User: The target is a putative transcription activator from Actinomycetes, possibly just one domain of it, and the binder is a 73-residue minibinder.

Target sequence: MSITLDRTVVPAMTVVALRGTVPTYADEVQLWERMMPLLEAQAITPSGPGGVIEHDDEYTPHDVELSIFVPVAPGTLAVPPLEVLELPSRDCLVARVLGSYDQITEAHRRIDERVAAEHLTFATGEAVERKAFNLYLRTPDQVGEQDLVTEVCEPLA

Starting binder: MSPLSSLAALFFFFLLLSFMYENPGSNASGGGITDSEYRELERRADAMAERQGIDEEDRRAFREYLEKLRERR

Folding the sequences together gives this model.
């Protein structure tokens, strides 16, 4: 298990997203449960691993607003409640988490420490591309817990 | 959300996502899965469940989901 911080540009991507409010961060799965039949019904094919956008600018213990997303080919169409987002490239502080998802909270804490120590500035505002997001790069269906890879990404101003 | 199965459900949805982008033709065919796809997904789900310590109740719930996908074919 490890967490490694780097500043990097996350490339632009076209995604299909589902936005919703869930009781806690652990309830992200409720959005995935809703998304899967919608992808099937709309014949939308993901082109790679998915992620989640956190719309709340600070930790929220209840009523967490999230958008889960999957990458798609440019030109993919979706109808509500799914939406297509064109996410630009973003200069981010990225915590690469190797291992258990339990480390994601610590990754956020280390990002905050690094931002404060280096006097960096987070992107702010309501635009979705300015919000923090996670990318689930190696998932439990592919690898054991020790080899899970998640990137916790914080856009910078 | 299911308190008993939240983490397991997340893992199974990641399994489905991986299968979908590794096999783009299957989803583009208008939903459902073939018998051979069902067997492959069941095999992957069983391997993942053993690796992650997922209990029998959650395994059964996922198998029921796969059966529904196969019945749509």
């Amino acid at each position: 298990m490890s967490i490694t911080l780097d500043r990097t540009v996350v490339p632009a991507m076209t995604v299909v997203a589902l936005r919703g409010t869930v009781p806690t961060y652990a309830d992200e799965v409720q959005l995935w449960e809703r998304m899967m039949p919608l992808l099937e019904a709309q014949a939308i094919t993901p082109s790679g691993p998915g992620g989640v956008i956190e719309h709340d600018d600070e930790y929220t213990p209840h009523d967490v607003e999230l958008s889960i997303f999957v990458p798609v080919a440019p030109g993919t169409l979706a109808v509500p409640p799914l939406e297509v987002l064109e996410l630009p490239s973003r200069d981010c502080l990225v915590a690469r988490v190797l291992g258990s998802y339990d480390q994601i909270t610590e990754a956020h804490r280390r990002i905050d420490e690094r931002v404060a120590a280096e006097h960096l500035t987070f992107a702010t505002g309501e635009a979705v591309e300015r919000k923090a997001f996670n990318l689930y790069l190696r998932t439990p269906d592919q690898v054991g817990e020790q080899d899970l890879v998640t990137e916790v990404c914080e856009p910078l101003a | 959300m299911s308190p008993l199965s939240s983490l397991a459900a997340l893992f199974f949805f990641f399994l489905l996502l991986s299968f979908m982008y590794e096999n783009p033709g299957s989803n583009a065919s208008g939903g459902g899965i073939t018998d051979s796809e069902y067997r492959e997904l069941e095999r992957r789900a069983d391997a993942m469940a053993e690796r992650q310590g997922i209990d029998e109740e959650d395994r059964r719930a996922f198998r029921e989901y796969l059966e529904k996908l196969r019945e749509r074919r």

What is the site like?

Expert: It combines a largely nonpolar target surface, including V29, W32, M36, V70, Y101 and Y136, with loops around P46 and D141. The binder's first helix lies across it, and its second meets the D141 loop. All structures and binding effects here are computed, not measured in a laboratory.

User: The first step changes L to V at position 10 and L to Y at position 17. In the first helix, L10 touches target V29 and W32, and L17 touches W32, M36, P46 and V70. What would you expect for binding?

Expert: Probably much weaker binding, with no reliable pose predicted. Valine may fall short or tyrosine may crowd its pocket; the effects can't be separated.

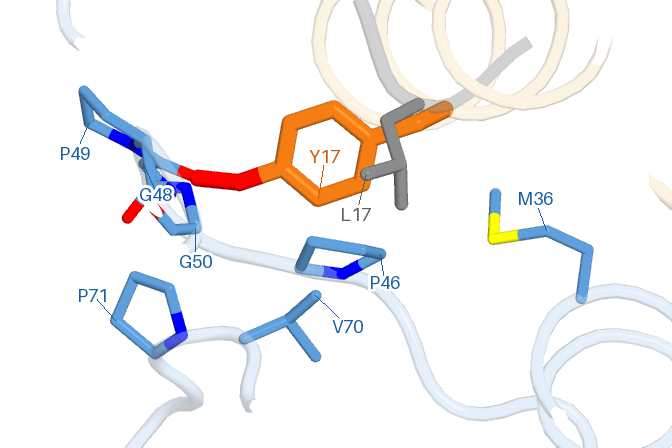
L to Y at position 17 near target M36, P46 and V70, with the old side chain gray, the new orange and target residues blue. Throughout, dashed lines are the polar contacts of just the one model drawn; a bond that most other predictions lack is treated as absent in the text.

User: Would A to V at position 28 with G to D at position 31 bind any differently? Both sit in a loop, where only G31 grazes the target, at E40.

Expert: Yes, more weakly, by prediction. Neither new residue makes steady contact, and binder F14 loses target W32. Aspartate might repel E40, or either change might restrict the loop.

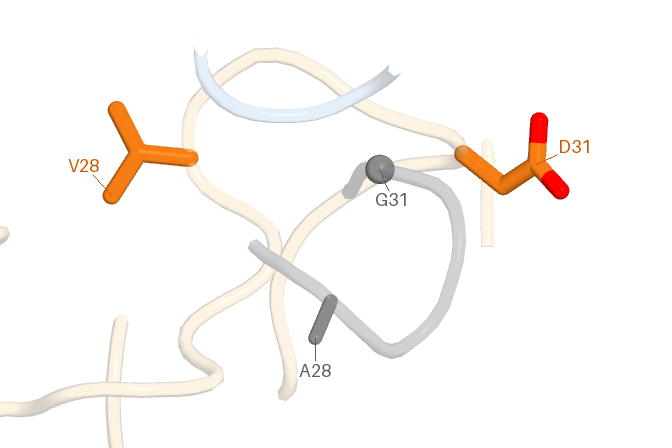
G to D at position 31 and A to V at position 28, the old binder overlaid on the new pose, with no target residue close enough to draw.

User: Next are F to R at position 13 and L to A at position 15. F13 rests on target V29, W32, E33 and M36, and L15 on D141. Stronger or weaker candidate?

Expert: Much weaker, the prediction suggests. A15 still reaches D141, but R13 keeps only M36. A flexible, charged chain probably covers this patch poorly, though alanine may contribute.

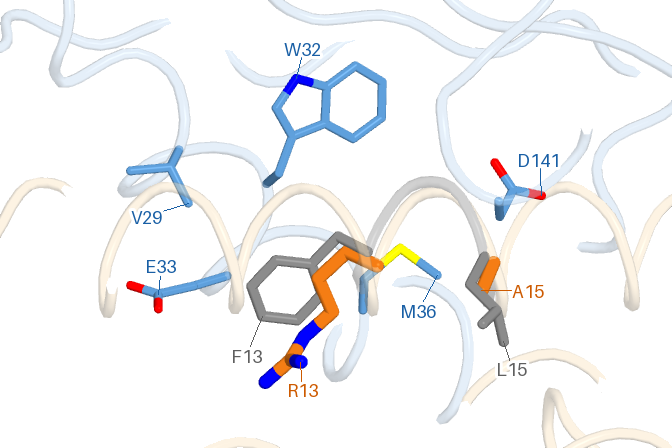
F to R at position 13 and L to A at position 15, with target V29, W32, E33, M36 and D141.

User: Any penalty from L to I at position 17 with M to I at position 48? L17 sits against target W32, M36, P46 and V70; M48, in the second helix, against P140 and D141.

Expert: Yes, a predicted penalty. I17 keeps the same partners, while I48 loses P140. That hints that methionine's reach matters, without isolating it.

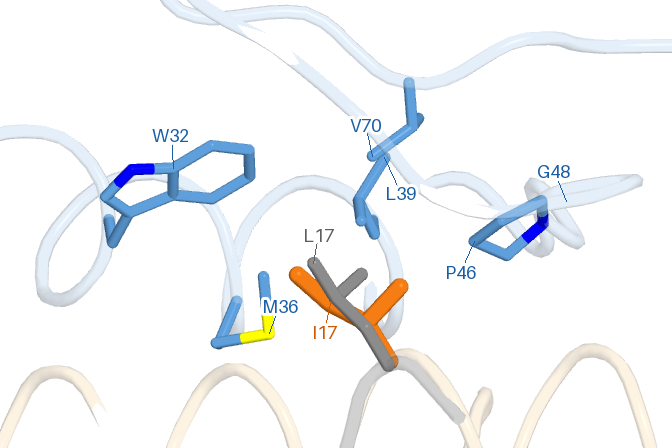
L to I at position 17, among target W32, M36, P46 and V70.

User: Do M to K at position 1 and F to V at position 14 make the binder stick better? M1 has no steady contact; F14 touches target W32, Y101, Y136 and T139.

Expert: No, predicted binding is far worse, and no dependable pose emerges. Removing a ring from that aromatic cluster is the likelier cause, since valine fills much less space.

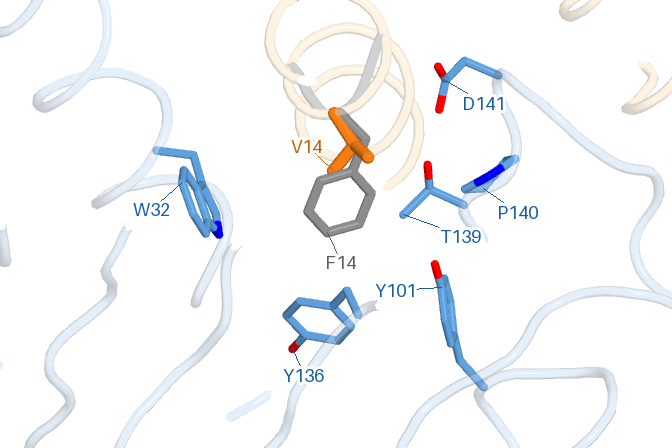
F to V at position 14, overlaid on the earlier pose, with target W32, Y101, Y136 and T139.

User: Which way does binding move with L to H at position 15 and R to N at position 72? L15 lies against target D141; R72, in the third helix, has no steady partner.

Expert: Sharply downward in the prediction, leaving the pose uncertain. Histidine may fit less well than leucine, or losing a positive charge may matter near this acidic site.

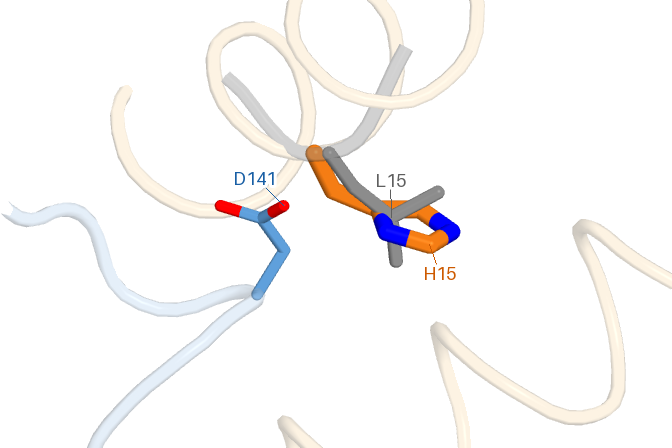
L to H at position 15, beside target D141.

User: What would you expect from L to M at position 69? This third-helix leucine only brushes target E40.

Expert: Probably stronger binding, so M69 joins the best design so far. It still only brushes E40, while binder E22 gains a hydrogen bond to target Q142. The benefit may be indirect; the local contacts don't explain it.

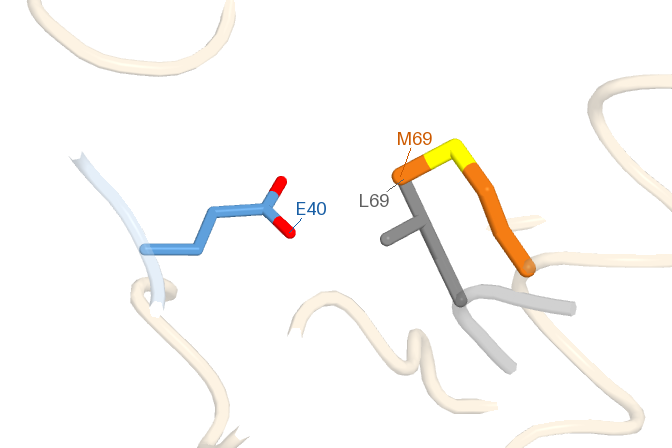
L to M at position 69, near target E40.

User: Would F to R at position 13 with S to A at position 29 bind differently from that design? F13 covers target V29, W32, E33 and M36; the binder's loop residue S29 has no steady contact.

Expert: Yes, far more weakly, as modelled. A29 reaches target E40 and binder F14 gains P140, but R13 holds only W32 and E33. Losing the ring's nonpolar coverage again looks costly.

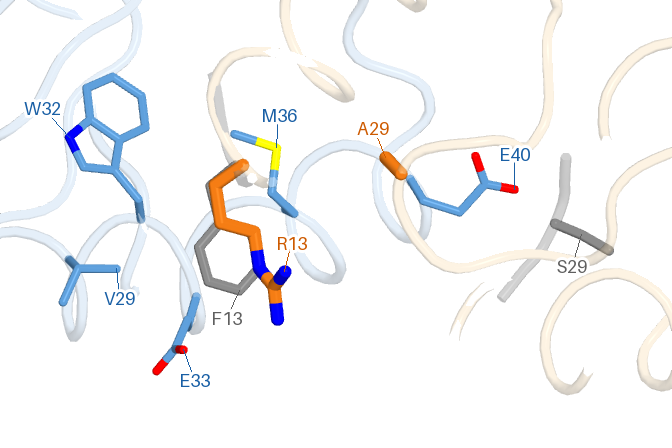
F to R at position 13 and S to A at position 29, with target V29, W32, E33, M36 and E40.

User: Now F to R at position 13 comes with Y to W at position 21. F13 has those same partners, and Y21 lies along target P46, S47, G48 and P49. Stronger or weaker?

Expert: Much weaker, it seems, with no trustworthy pose computed. Every variant containing R13 has fared badly, but the bulkier tryptophan could also be responsible.

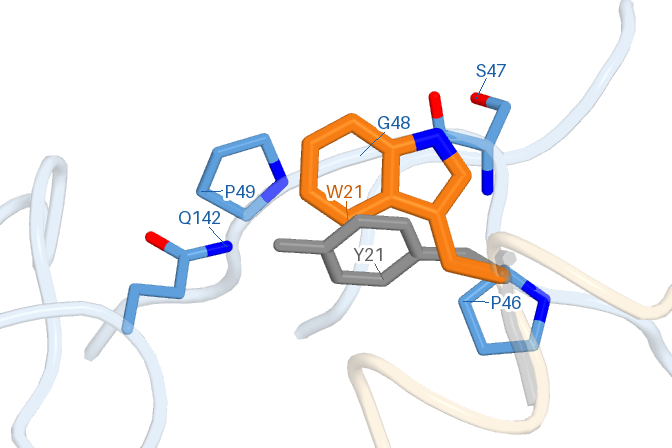
Y to W at position 21, with target P46 through P49 and Q142.

User: Any penalty from G to R at position 30 and Q to H at position 52? The loop's G30 skims target E40 and A41. Q52, in the second helix, touches P140 and hydrogen-bonds to the backbone of P140 and V143.

Expert: Yes, a large predicted one, and no settled pose. Glycine allows backbone shapes that arginine resists, which could matter, but this pair can't assign blame.

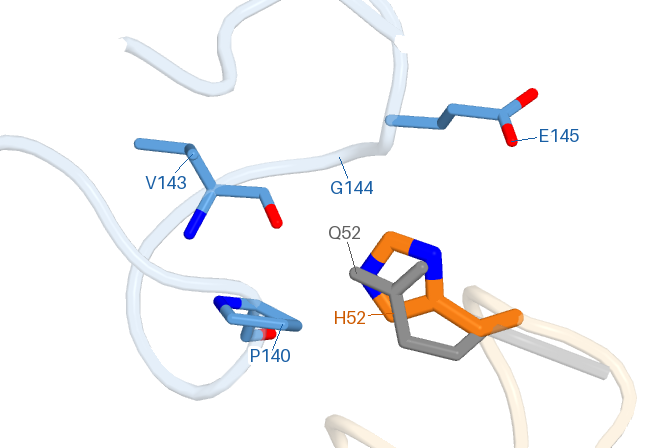
Q to H at position 52, overlaid on the earlier pose, with target P140, V143, G144 and E145.

User: Does it stick better with Y to W at position 21 and G to R at position 30? Y21 lines target P46 through P49, and G30 skims E40 and A41.

Expert: No, modelled binding is far worse. W21 loses S47, and R30 finds no steady partner. Elsewhere, binder F14 gains P140, L17 trades P46 for M36, and R51 loses V143. Either change might shift the binder's seating.

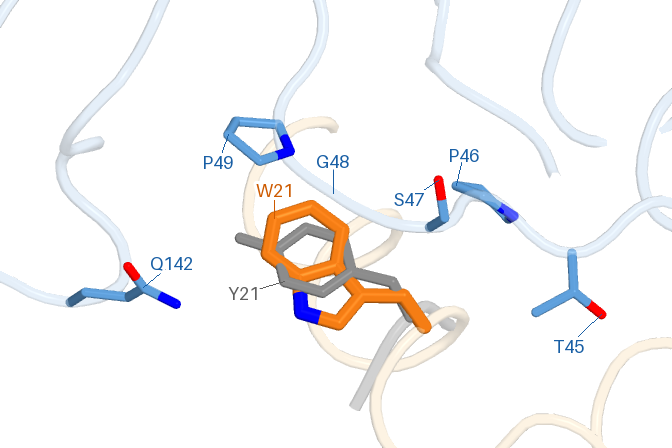
Y to W at position 21, with target T45 through P49 and Q142.

User: Which direction for L to Y at position 10 and L to M at position 15? L10 meets target V29 and W32, and L15 meets D141.

Expert: Steeply downward, by prediction, without a credible pose. Tyrosine may be too large there, although both changes could contribute.

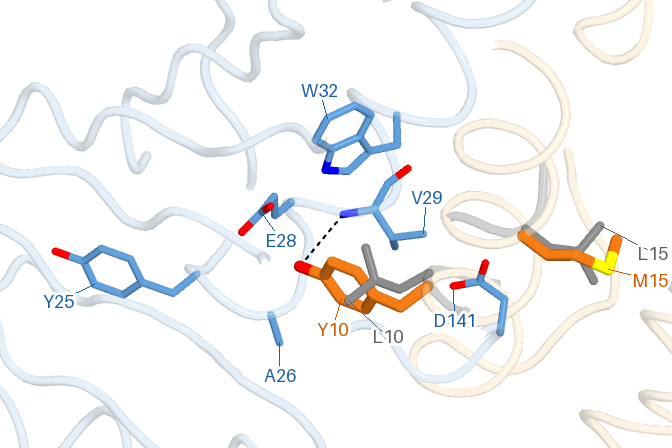
L to Y at position 10 and L to M at position 15, with target V29, W32 and D141.

User: What would you expect from Y to E at position 21 and Q to R at position 52? Y21 covers target P46 through P49; Q52 bonds to the backbone of P140 and V143.

Expert: Probably much weaker binding; the prediction finds no clear pose. Glutamate offers no ring to lay against prolines, and arginine may overshoot glutamine's partners.

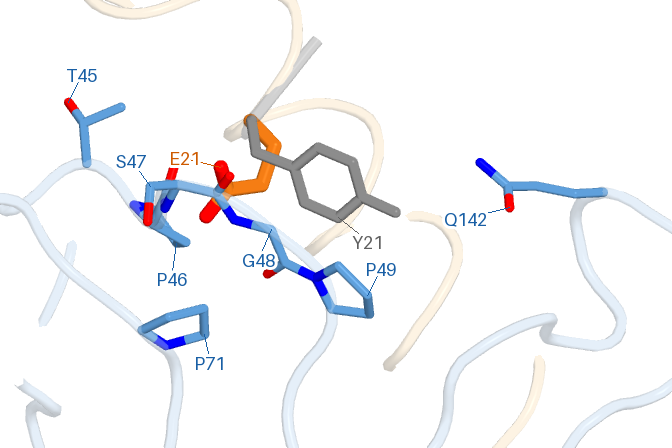
Y to E at position 21, overlaid on the earlier pose, with target P46 through P49 and Q142.

User: Would F to Y at position 11 with L to I at position 17 bind any differently? F11 touches target Y101 and P140; L17 currently touches W32, P46 and V70.

Expert: Yes, more strongly, as computed, and both enter the best design so far. Y11 keeps its partners, and I17 adds M36. Both plausibly preserve the fit, though neither earns the credit alone. Evidently I17 can be accommodated, which casts more suspicion on I48 earlier.

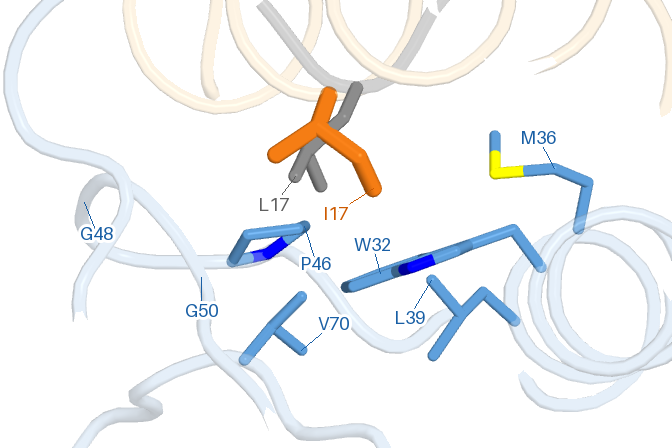
L to I at position 17, with target W32, M36, L39, P46 and V70.

User: Is Y to W at position 21 alone a stronger or weaker candidate? Y21 still lies along target P46 through P49.

Expert: Much weaker, the prediction indicates. W21 hydrogen-bonds to the backbone of S47 but loses P46, and binder P24 loses its backbone bond to target T45. This isolates the change: the larger ring apparently fits the loop poorly.

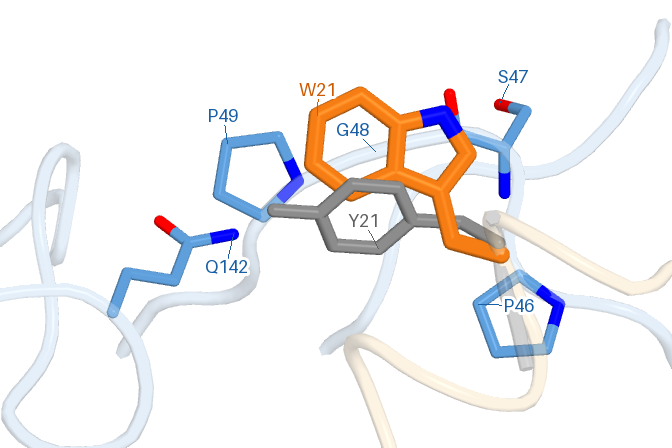
Y to W at position 21, beside target P46, S47, G48, P49 and Q142.

User: Any penalty from R to Q at position 51? This second-helix arginine hydrogen-bonds to the backbone of target P140, D141 and V143, and touches G144.

Expert: Yes, a computed penalty. Q51 keeps only G144, and binder L10, E22 and N27 lose contacts with target V29, Q142 and L39, respectively. Glutamine probably lacks the reach and hydrogen-bond donors to hold several backbone carbonyls.

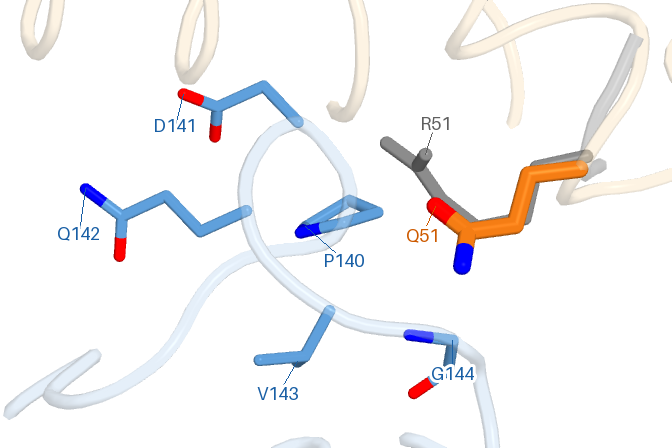
R to Q at position 51, with target P140 through G144.

User: Do P to F at position 3 and Q to H at position 52 make it stick better? P3, near the chain's start, has no steady contact; Q52 touches target P140 and bonds to its backbone and that of V143.

Expert: Yes, predicted binding improves, and both join the best design so far. H52 keeps those bonds and adds G144, although binder P24 and N27 lose hydrogen bonds. F3 makes no steady contact, but could act indirectly. With histidine tolerated here, R30 looks the likelier problem in their earlier pairing.

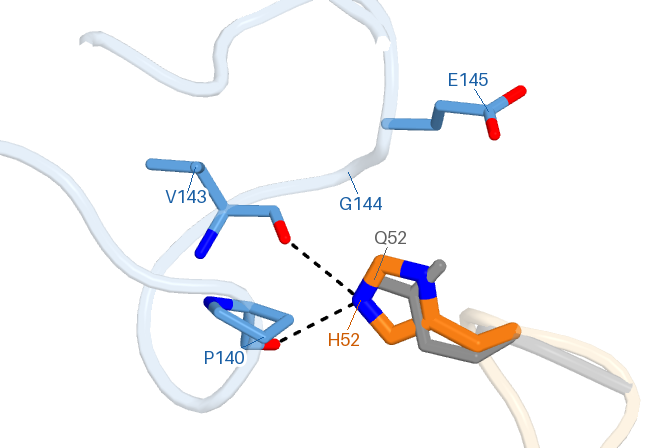
Q to H at position 52, with target P140, V143, G144 and E145.

User: Which direction for R to I at position 72? In the current design, R72 forms a salt bridge with target E40.

Expert: Far downward, as predicted. I72 has no steady target contact. Losing the charge pair is the likely reason, since isoleucine can't replace it.

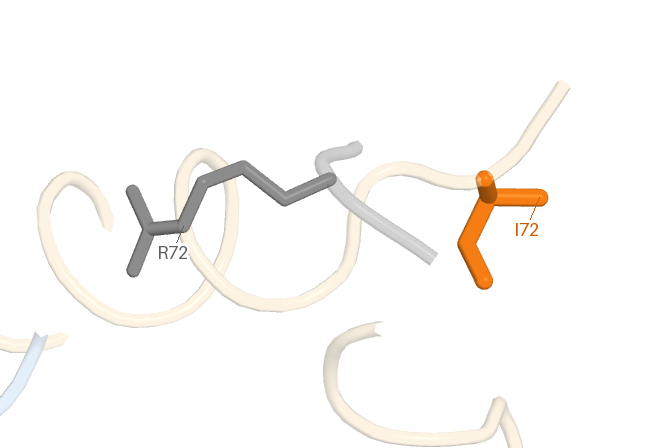
R to I at position 72, the old binder overlaid on the new pose, with no target residue close enough to draw.

User: Which design is best overall, and what does this target want?

Expert: The best carries F3, Y11, I17, H52 and M69. It is predicted to bind far better than the start, with a confidently modelled interface.

Final binder: MSFLSSLAALYFFFLLISFMYENPGSNASGGGITDSEYRELERRADAMAERHGIDEEDRRAFREYLEKMRERR

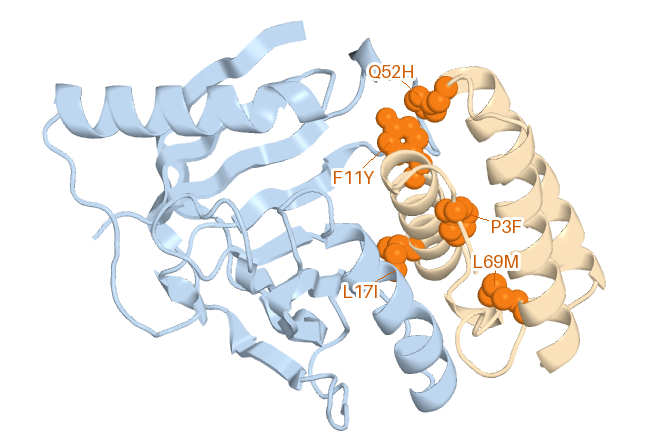
The final complex, with the target pale blue, the binder pale orange and side chains that differ from the start as orange spheres.

The predictions favor a well-fitted nonpolar face on the binder's first helix: L10 and F13 over target V29 and W32, Y11 and F14 by Y101, L15 against D141, and isoleucine or leucine at position 17 near V70. Binder Y21 suits the target's P46 loop.

Around that face, they favor polar partners. Binder R51 and H52 bond to the backbone of the target's P140 loop, with M48 packed alongside. Binder S18 and E22 bond to target D141 and Q142, and R72 pairs with E40.

They argue directly against W21, Q51 and I72 in the binder. Evidence from paired changes also discourages arginine at position 13, shrinking F14, resizing L10, tyrosine at position 17, glutamate at position 21, and charged replacements for loop glycines 30 and 31.